Designing a minibinder against a Paenibacillus DUF4253 protein

The surface covered on this DUF4253 domain-containing protein from Paenibacillus was built mostly from helices and loops, with a patch of aromatic and aliphatic side chains among many acidic ones. The starting design, an arginine-rich minibinder of 94 residues, lay against it mainly through two helices.

Target sequence: MSEQMLEWLKDYETEAIEPEDVTYPDASHTGQHRLLVLPNDNIEELIEDAIGENASLADYVEQNAAEADTLPLTEALRRAMTWLWESSELPEKYEPLEKLSTDELFAAYRHLAEVDEALDYFKEQIIAGDKILPVPDAAWTSDRAEDGAIWLTLPQGQEYHAPLIIPMGGFNECPLPTLQSAVFREWQQQYGAIPIAVNDSTWILRAQRRPQTDEQALKLAKQHMLFCNYVLEDFETIGSYAGYLKQQDIWYFWWD

Starting binder sequence: DDRREFRRFRRIVFRMRRYFRRMKASSRSRPPAKVRFRAFLMRAKFQYRRRRLREAIDQSSSSSRREEFAFLLRELLALIREFQIFMEELERRR

Modelled complex:
Amino acid sequence: MSEQMLEWLKDYETEAIEPEDVTYPDASHTGQHRLLVLPNDNIEELIEDAIGENASLADYVEQNAAEADTLPLTEALRRAMTWLWESSELPEKYEPLEKLSTDELFAAYRHLAEVDEALDYFKEQIIAGDKILPVPDAAWTSDRAEDGAIWLTLPQGQEYHAPLIIPMGGFNECPLPTLQSAVFREWQQQYGAIPIAVNDSTWILRAQRRPQTDEQALKLAKQHMLFCNYVLEDFETIGSYAGYLKQQDIWYFWWD
Amino acid sequence: DDRREFRRFRRIVFRMRRYFRRMKASSRSRPPAKVRFRAFLMRAKFQYRRRRLREAIDQSSSSSRREEFAFLLRELLALIREFQIFMEELERRR
């Protein structure tokens, strides 16, 4: 069990769980605002770096809460993909990026994928959701519970602060934690999506509401793909993922 | 401070290497479209991180810190060369 993780989380309600006792996060845990945290050396390093010069994790959360509470979704998604925009040449119609809507940001993303002949995922035809995304279960959880786990009670009404409290991110394509929190805020408002599990590379959320129309589902799927470029790993296209979102509540985000 | 920034870059290079090598190792067993999409993202990420690391070298205030960043840049450039070879192989599979 990580004593450092418990010390960082001392200002929050936590319950430490031994490896053999770690269980699948289910709907009752979501109703109690509980996040399953699966610690390891990687996430501890990420948290240490995020705290930086702050005296504590609580101070880091406080320093970043105002931006997480106010940053618009489109701006958070745009910043999450800075690595793509700054390494690519875009047609003038997509400039300046700061004026683009989410749909226009997605169109720019699609354009860059087309230049590299990587367009297969961008087929938008919605297919009835028949995929079962891997969700936390005994196998997923036990494979990641070597160092035990922590149930963390999230602040009610501000569960979207979870990425500030467990600040994994800022590697490869994974957004900075403050951007993650801003994105989670909008999804909590729109879909009641609440974080239920986290480790050094994965966020899992459970939505309380689903998109009701194909247009809503596709819009949400595009937001997911801008946030986590690998969200379609188990899907053929963004259209098939949109179909999944109409029928399933578990959102699985993973970065390597 | 420069020390934290160096640790961040080192972690990033380590994770990019692990990700690339995992993708390369499984590339023949995965659908070609998924491999192409990952390669698209990876090319962009390599270009971005190369530029940022060069900037960190240029902005460094001490010669010892510049040498640390330069070491990471050499590691990243070697990885980019491996990636380019893989991309040529991937094209030959089409």
């Amino acid at each position: 069990m990580s004593e450092q993780m418990l010390e960082w989380l001392k200002d929050y309600e936590t319950e430490a769980i031994e490896p053999e006792d770690v269980t699948y996060p289910d709907a009752s845990h979501t109703g109690q605002h509980r996040l399953l945290v699966l610690p390891n050396d990687n996430i501890e390093e990420l948290i240490e770096d995020a705290i930086g010069e702050n005296a504590s994790l609580a101070d880091y959360v406080e320093q970043n809460a105002a931006e997480a509470d106010t940053l618009p979704l489109t701006e958070a998604l745009r910043r999450a993909m800075t690595w793509l925009w700054e390494s690519s040449e875009l047609p003038e119609k997509y400039e300046p990026l700061e004026k683009l809507s989410t749909d226009e940001l997605f169109a720019a993303y699609r354009h860059l994928a087309e230049v590299d002949e990587a367009l297969d995922y961008f087929k938008e035809q919605i297919i009835a959701g028949d995929k079962i995304l891997p969700v936390p279960d005994a196998a997923w959880t036990s494979d990641r519970a070597e160092d035990g786990a922590i149930w963390l009670t999230l602040p009610q009404g501000q569960e979207y602060h979870a990425p500030l409290i467990i600040p994994m991110g800022g590697f490869n394509e994974c957004p900075l934690p403050t951007l993650q929190s801003a994105v989670f805020r909008e999804w909590q408002q729109q879909y009641g999506a609440i974080p239920i599990a986290v480790n050094d590379s994965t966020w899992i959320l459970r939505a309380q509401r689903r998109p009701q129309t194909d247009e809503q589902a596709l819009k949400l799927a595009k937001q997911h793909m801008l946030f986590c470029n690998y969200v379609l790993e188990d899907f053929e296209t963004i259209g098939s993922y949109a179909g999944y979102l109409k029928q399933q509540d578990i959102w699985y985000f993973w970065w390597d | 401070d420069d020390r934290r920034e160096f640790r961040r870059f080192r972690r990033i290079v380590f994770r990019m290497r692990r990700y690339f090598r995992r993708m390369k190792a499984s590339s023949r067993s995965r659908p070609p479209a998924k491999v192409r999409f990952r390669a698209f993202l990876m090319r962009a990420k390599f270009q971005y991180r190369r530029r940022r690391l060069r900037e960190a070298i240029d902005q460094s205030s001490s010669s010892s810190r510049r040498e640390e960043f330069a070491f990471l840049l050499r590691e990243l450039l070697a990885l980019i060369r491996e990636f380019q070879i893989f991309m040529e192989e991937l094209e030959r599979r089409r």

The binder's first helix ran past the target's Glu45, Asp49, Phe171 and Asp256. Its second helix set Phe37, Phe40 and Leu41 against the hydrophobic patch, which included the target's Trp83, Tyr109, Tyr121 and Tyr230. All structures and changes in binding described here came from calculation, not from experiment. Each trial mutated the template, meaning the best design up to that point.

Trial 1, I12N, was predicted to bind more tightly than the starting design. Ile12, on the binder's first helix, had only grazed the target loop from Gly170 to Asn172. The asparagine rested against Asn172 and hydrogen-bonded to its backbone. An amide can pair with exposed peptide groups as a hydrocarbon cannot, which probably explained the gain. I12N entered the template.

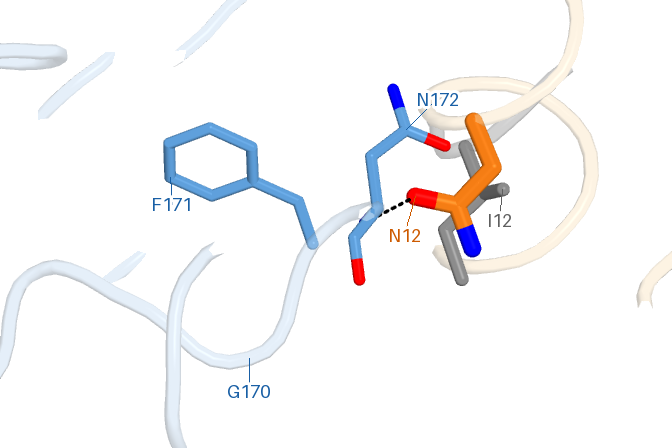
I12N beside the target's Gly170, Phe171 and Asn172, with the old side chain in gray, the new one in orange and target residues in blue. Each close-up shows one of several predicted models, with close polar atoms joined by dashes; the description keeps to bonds found in a majority of the models.

Trial 2, R18L + R38K + L41V + R43L, underperformed in silico and was dropped. On the binder's second helix, Lys38 preserved the salt bridge to the target's Glu233, while the shorter Val41 kept Asn229 but exchanged Tyr230 for Trp83. Leu43 gave up a salt bridge to Asp116, and Leu18 lost a faint contact with Asp256. Either reduced charge or altered packing could have been responsible.

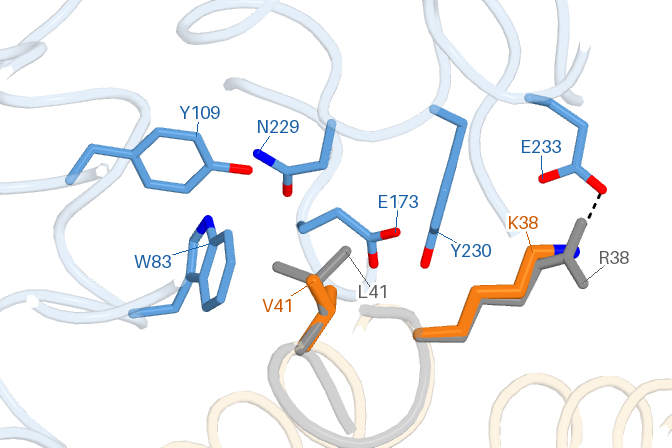
L41V and R38K with the target's Trp83, Asn229, Tyr230 and Glu233.

In trial 3, the calculation disfavored R4K + A33M + R36S + Y48F. The binder's Arg4 had lain against the target's Gly52 and paired with Glu53, whereas the lysine simply touched Asp49. Met33, Ser36 and Phe48 kept their predecessors' contacts, with Phe48 still against Trp83 and Glu86. Elsewhere, the binder's terminal Arg94 lost its pairing with Glu117. The missing salt bridges were a plausible cause, though no mutation was isolated, and the template stayed as it was.

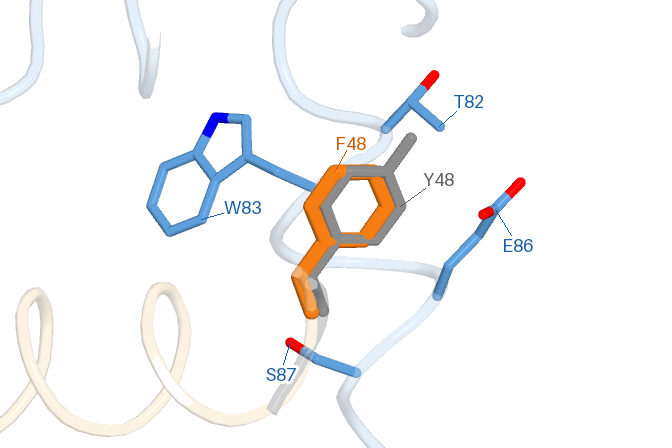
Y48F with the target's Thr82, Trp83, Glu86 and Ser87.

Trial 4, S26K, left predicted binding about the same. Neither side chain at this position on the first helix made lasting contact with the target, so the added charge apparently had no partner. It was not retained.

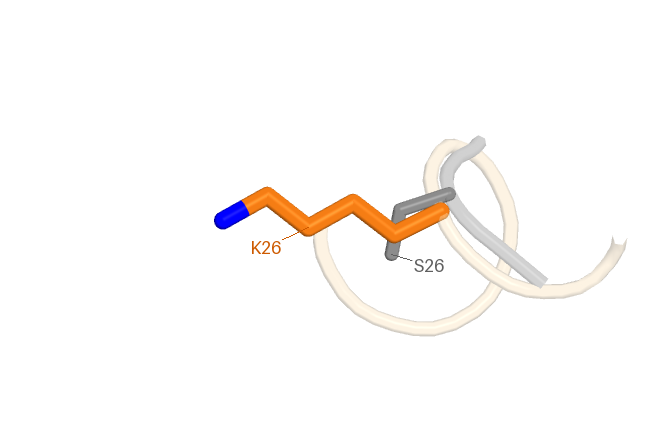
S26K, with no target residue near enough to be drawn.

A33S, in trial 5, was predicted to be tolerated, with no clear gain. Alanine and serine both sat against the target's Asp120 from the start of the second helix, and the hydroxyl added no hydrogen bond to it. The template kept Ala33.

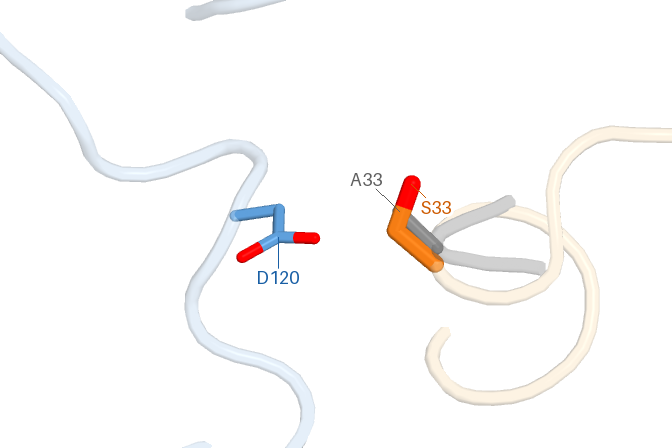
A33S beside the target's Asp120.

Trial 6, M16L + K45L + Q47K + R49Q, outperformed the template in silico. Leu16, on the first helix, settled against the target's Asn172, which methionine had only brushed. On the second helix, Leu45 sacrificed the lysine's salt bridge to Glu173 but stayed against Asn172 and Glu173 and also met Trp83, a suitable partner for a nonpolar side chain. Two marginal contacts became hydrogen bonds, from Lys47 to the Ser87 backbone and from Gln49 to Asn172. The binder's Tyr19 also gained a hydrogen bond to Tyr230, and its Arg38 a salt bridge to Asp256. A closer fit around Asn172 may have helped, but the credit belonged to the group, and all four mutations were carried forward.

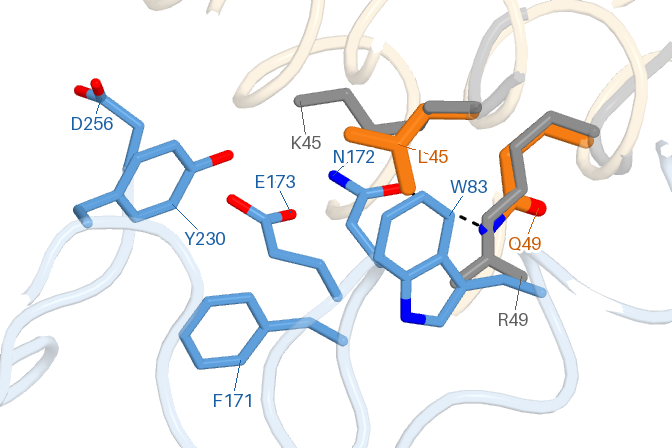
K45L and R49Q with the target's Trp83, Phe171, Asn172 and Glu173.

Trial 7, A44T, was neutral in the calculation and was not kept. Ala44, on the second helix, had touched the target's Trp83 and made a backbone hydrogen bond to Ser87. Threonine kept Trp83 and reached Leu84, but that bond disappeared, as did contacts from the binder's Tyr48 to Glu86 and Ser87. The gains and losses may have cancelled.

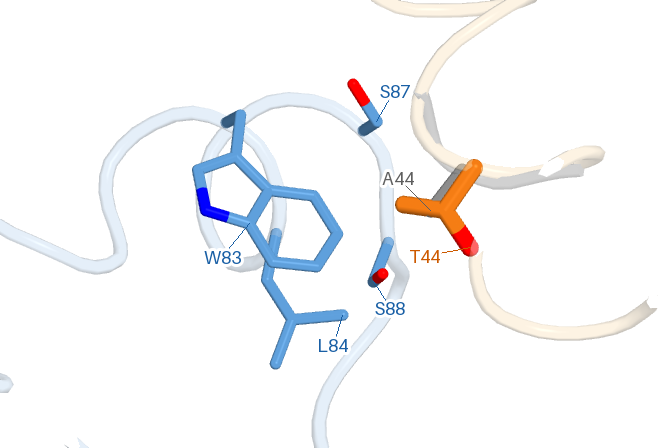
A44T with the target's Trp83, Leu84, Ser87 and Ser88.

With R43Q in trial 8, predicted binding hardly moved. Glutamine abandoned the salt bridge to the target's Asp116, and the binder's Arg36 lost its bonds to Glu117 and Asp120. These links evidently mattered little here, perhaps because water competes well for exposed charges. Arg43 remained in the template.

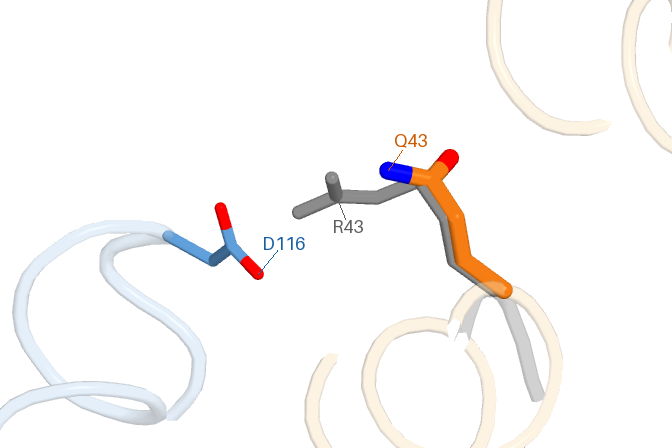
R43Q beside the target's Asp116.

Trial 9, A44Y, performed about as well as the template in silico and was set aside. The ring spread over the target's Trp83, Leu84, Ser87 and Ser88, while the binder's Phe40 lost Leu84 and its Tyr48 lost Glu86. As with threonine, extra bulk seemed to redistribute contacts without net benefit.

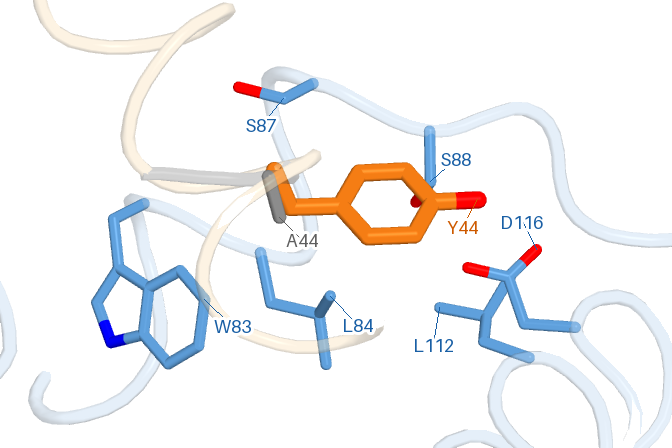
A44Y with the target's Trp83, Leu84, Ser87 and Ser88.

In trial 10, the calculation showed no clear preference for or against Y19R. On the first helix, arginine reproduced the tyrosine's contacts with the target's Tyr230 and Asp256, adding a salt bridge to Glu173 and a hydrogen bond to the Asp256 backbone. The binder's Arg15, however, lost its own bond to that backbone, so the arginines may have been competing. Tyr19 stayed.

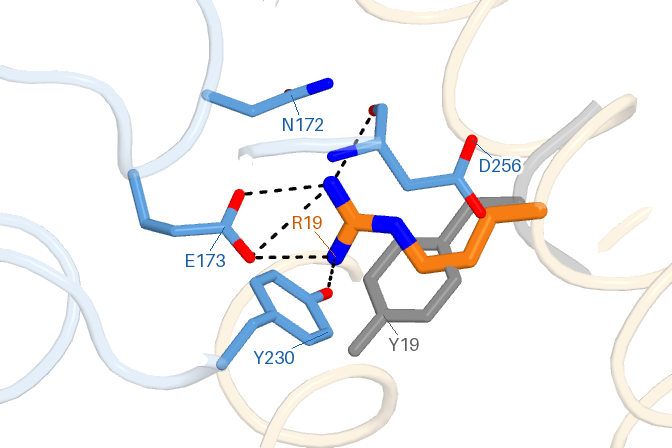
Y19R with the target's Glu173, Tyr230 and Asp256.

Trial 11, R15F + R30V + R43M + Q49M, was predicted to be damaging and was discarded. The binder's Arg15 had lain along the target's Phe171 and Asp256 and donated hydrogen bonds to the backbones of Asp200 and Asp256. Phenylalanine, which has no side-chain donor, made only glancing contact. Val30, in the loop between the helices, lost Glu233, Met43 lost Asp116, and Met49 lost Asn172. The binder's Asn12 also shed its hydrogen bonds to Asn172. Since the Asp116 bridge had been dispensable in trial 8, the other polar losses were the likelier causes.

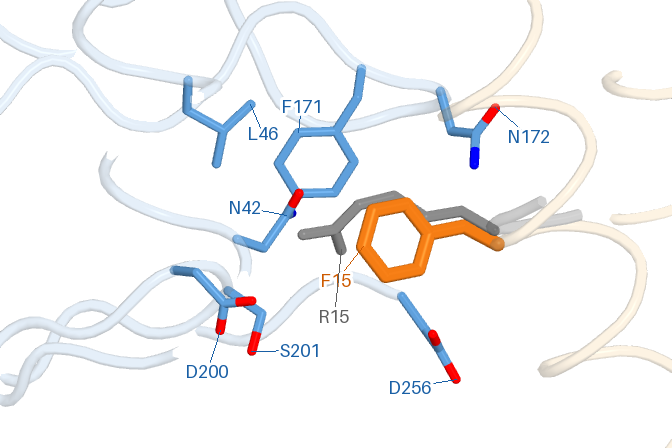
R15F with the target's Phe171, Asn172, Asp200 and Asp256.

R11K + L16H + L45F + R94M, in trial 12, was predicted to bind more weakly, and the template was unchanged. Lys11 retained the salt bridges to the target's Glu45 and Asp49, His16 added a hydrogen bond to Asn172, and Phe45 touched the same residues as leucine. Met94 lost the bridge to Glu117, and the binder's Arg7, Arg8 and Asn12 each lost an interaction. The first helix may have been seated less well, but the contacts gave no clear explanation.

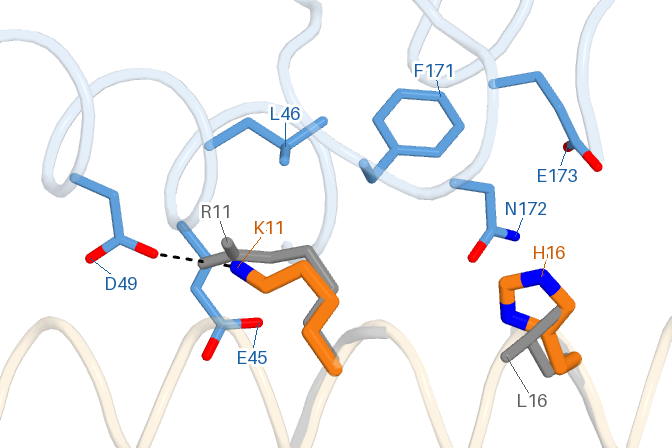
R11K and L16H with the target's Glu45, Leu46, Asp49 and Asn172.

The calculation went against N12S + R15H + L45H + Q49L in trial 13, and none was adopted. The short Ser12 only skimmed the target's Asn172, and Leu49 could not replace the glutamine's hydrogen bond to it. His15 stayed against Phe171 and Asp256 but lacked the arginine's bonds to the target backbone. His45 gained a hydrogen bond to Asn172, which apparently did not compensate. The result fitted the value of Asn12 seen in trial 1, though the blame could not be divided.

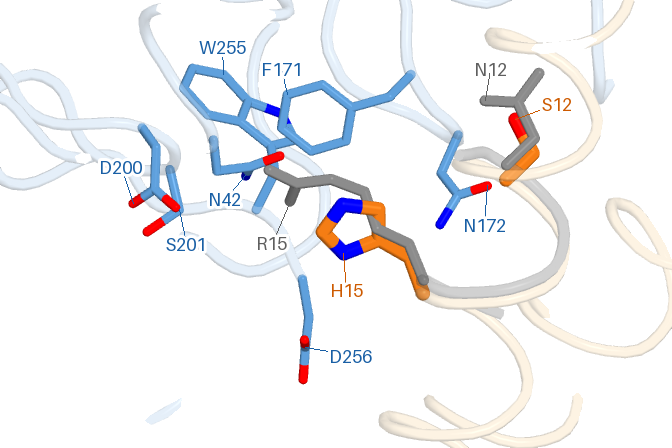
R15H and N12S with the target's Phe171, Asn172, Asp200 and Asp256.

Trial 14, Y19Q, was predicted to be tolerated without improving on the template, and was not kept. Glutamine no longer lay against the target's Tyr230, but it preserved the hydrogen bond to that residue, added one to Glu173 and still touched Asp256. Together with Y19R, this suggested that the position did not need a ring.

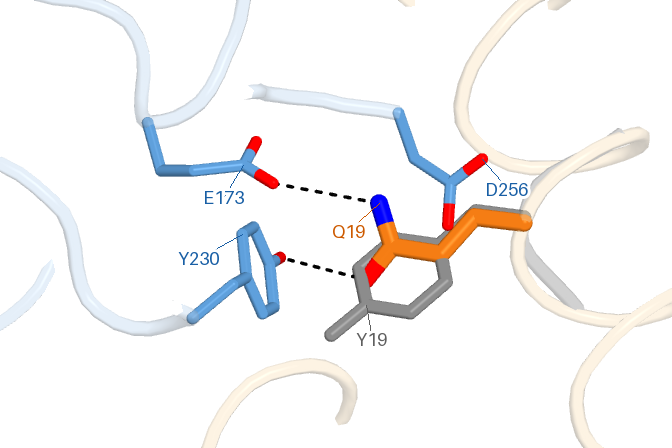
Y19Q with the target's Glu173, Tyr230 and Asp256.

The best design overall came from trial 6 and carried I12N + M16L + K45L + Q47K + R49Q. It outperformed the starting design in silico, and its interface was modelled with confidence.

Final binder sequence: DDRREFRRFRRNVFRLRRYFRRMKASSRSRPPAKVRFRAFLMRALFKYQRRRLREAIDQSSSSSRREEFAFLLRELLALIREFQIFMEELERRR

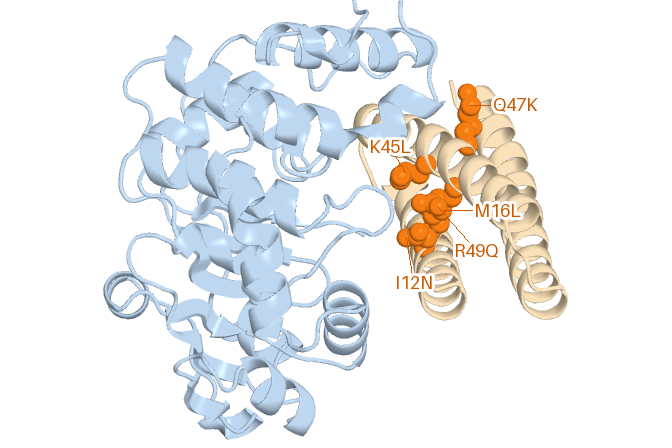
The final complex, with the target in pale blue, the binder in pale orange and the side chains that differ from the start as orange spheres.

The predictions favored a binder that covered the hydrophobic patch and made well-placed hydrogen bonds beside it. Binder residues Phe37, Phe40 and Leu41 supplied the nonpolar core, although the phenylalanines were never varied. The clearest preference was for an amide, Asn12, against the backbone of the target's Asn172. Leucines at binder positions 16 and 45, lysine at 47 and glutamine at 49 were favored as a set. Basic residues at 4, 7, 11, 30, 38 and 94 matched the acidic surroundings, and Arg15 reached the target's backbone, though none was tested alone.

Position 19 accepted each long, hydrogen-bonding side chain tried, and the substitutions made singly at 26, 33, 43 and 44 brought no predicted gain. The calculations argued against stripping several polar contacts at once, particularly those to the target's Asn172, Asp200 and Asp256, and gave no reason to add bulk or charge that merely displaced a neighbor's contacts.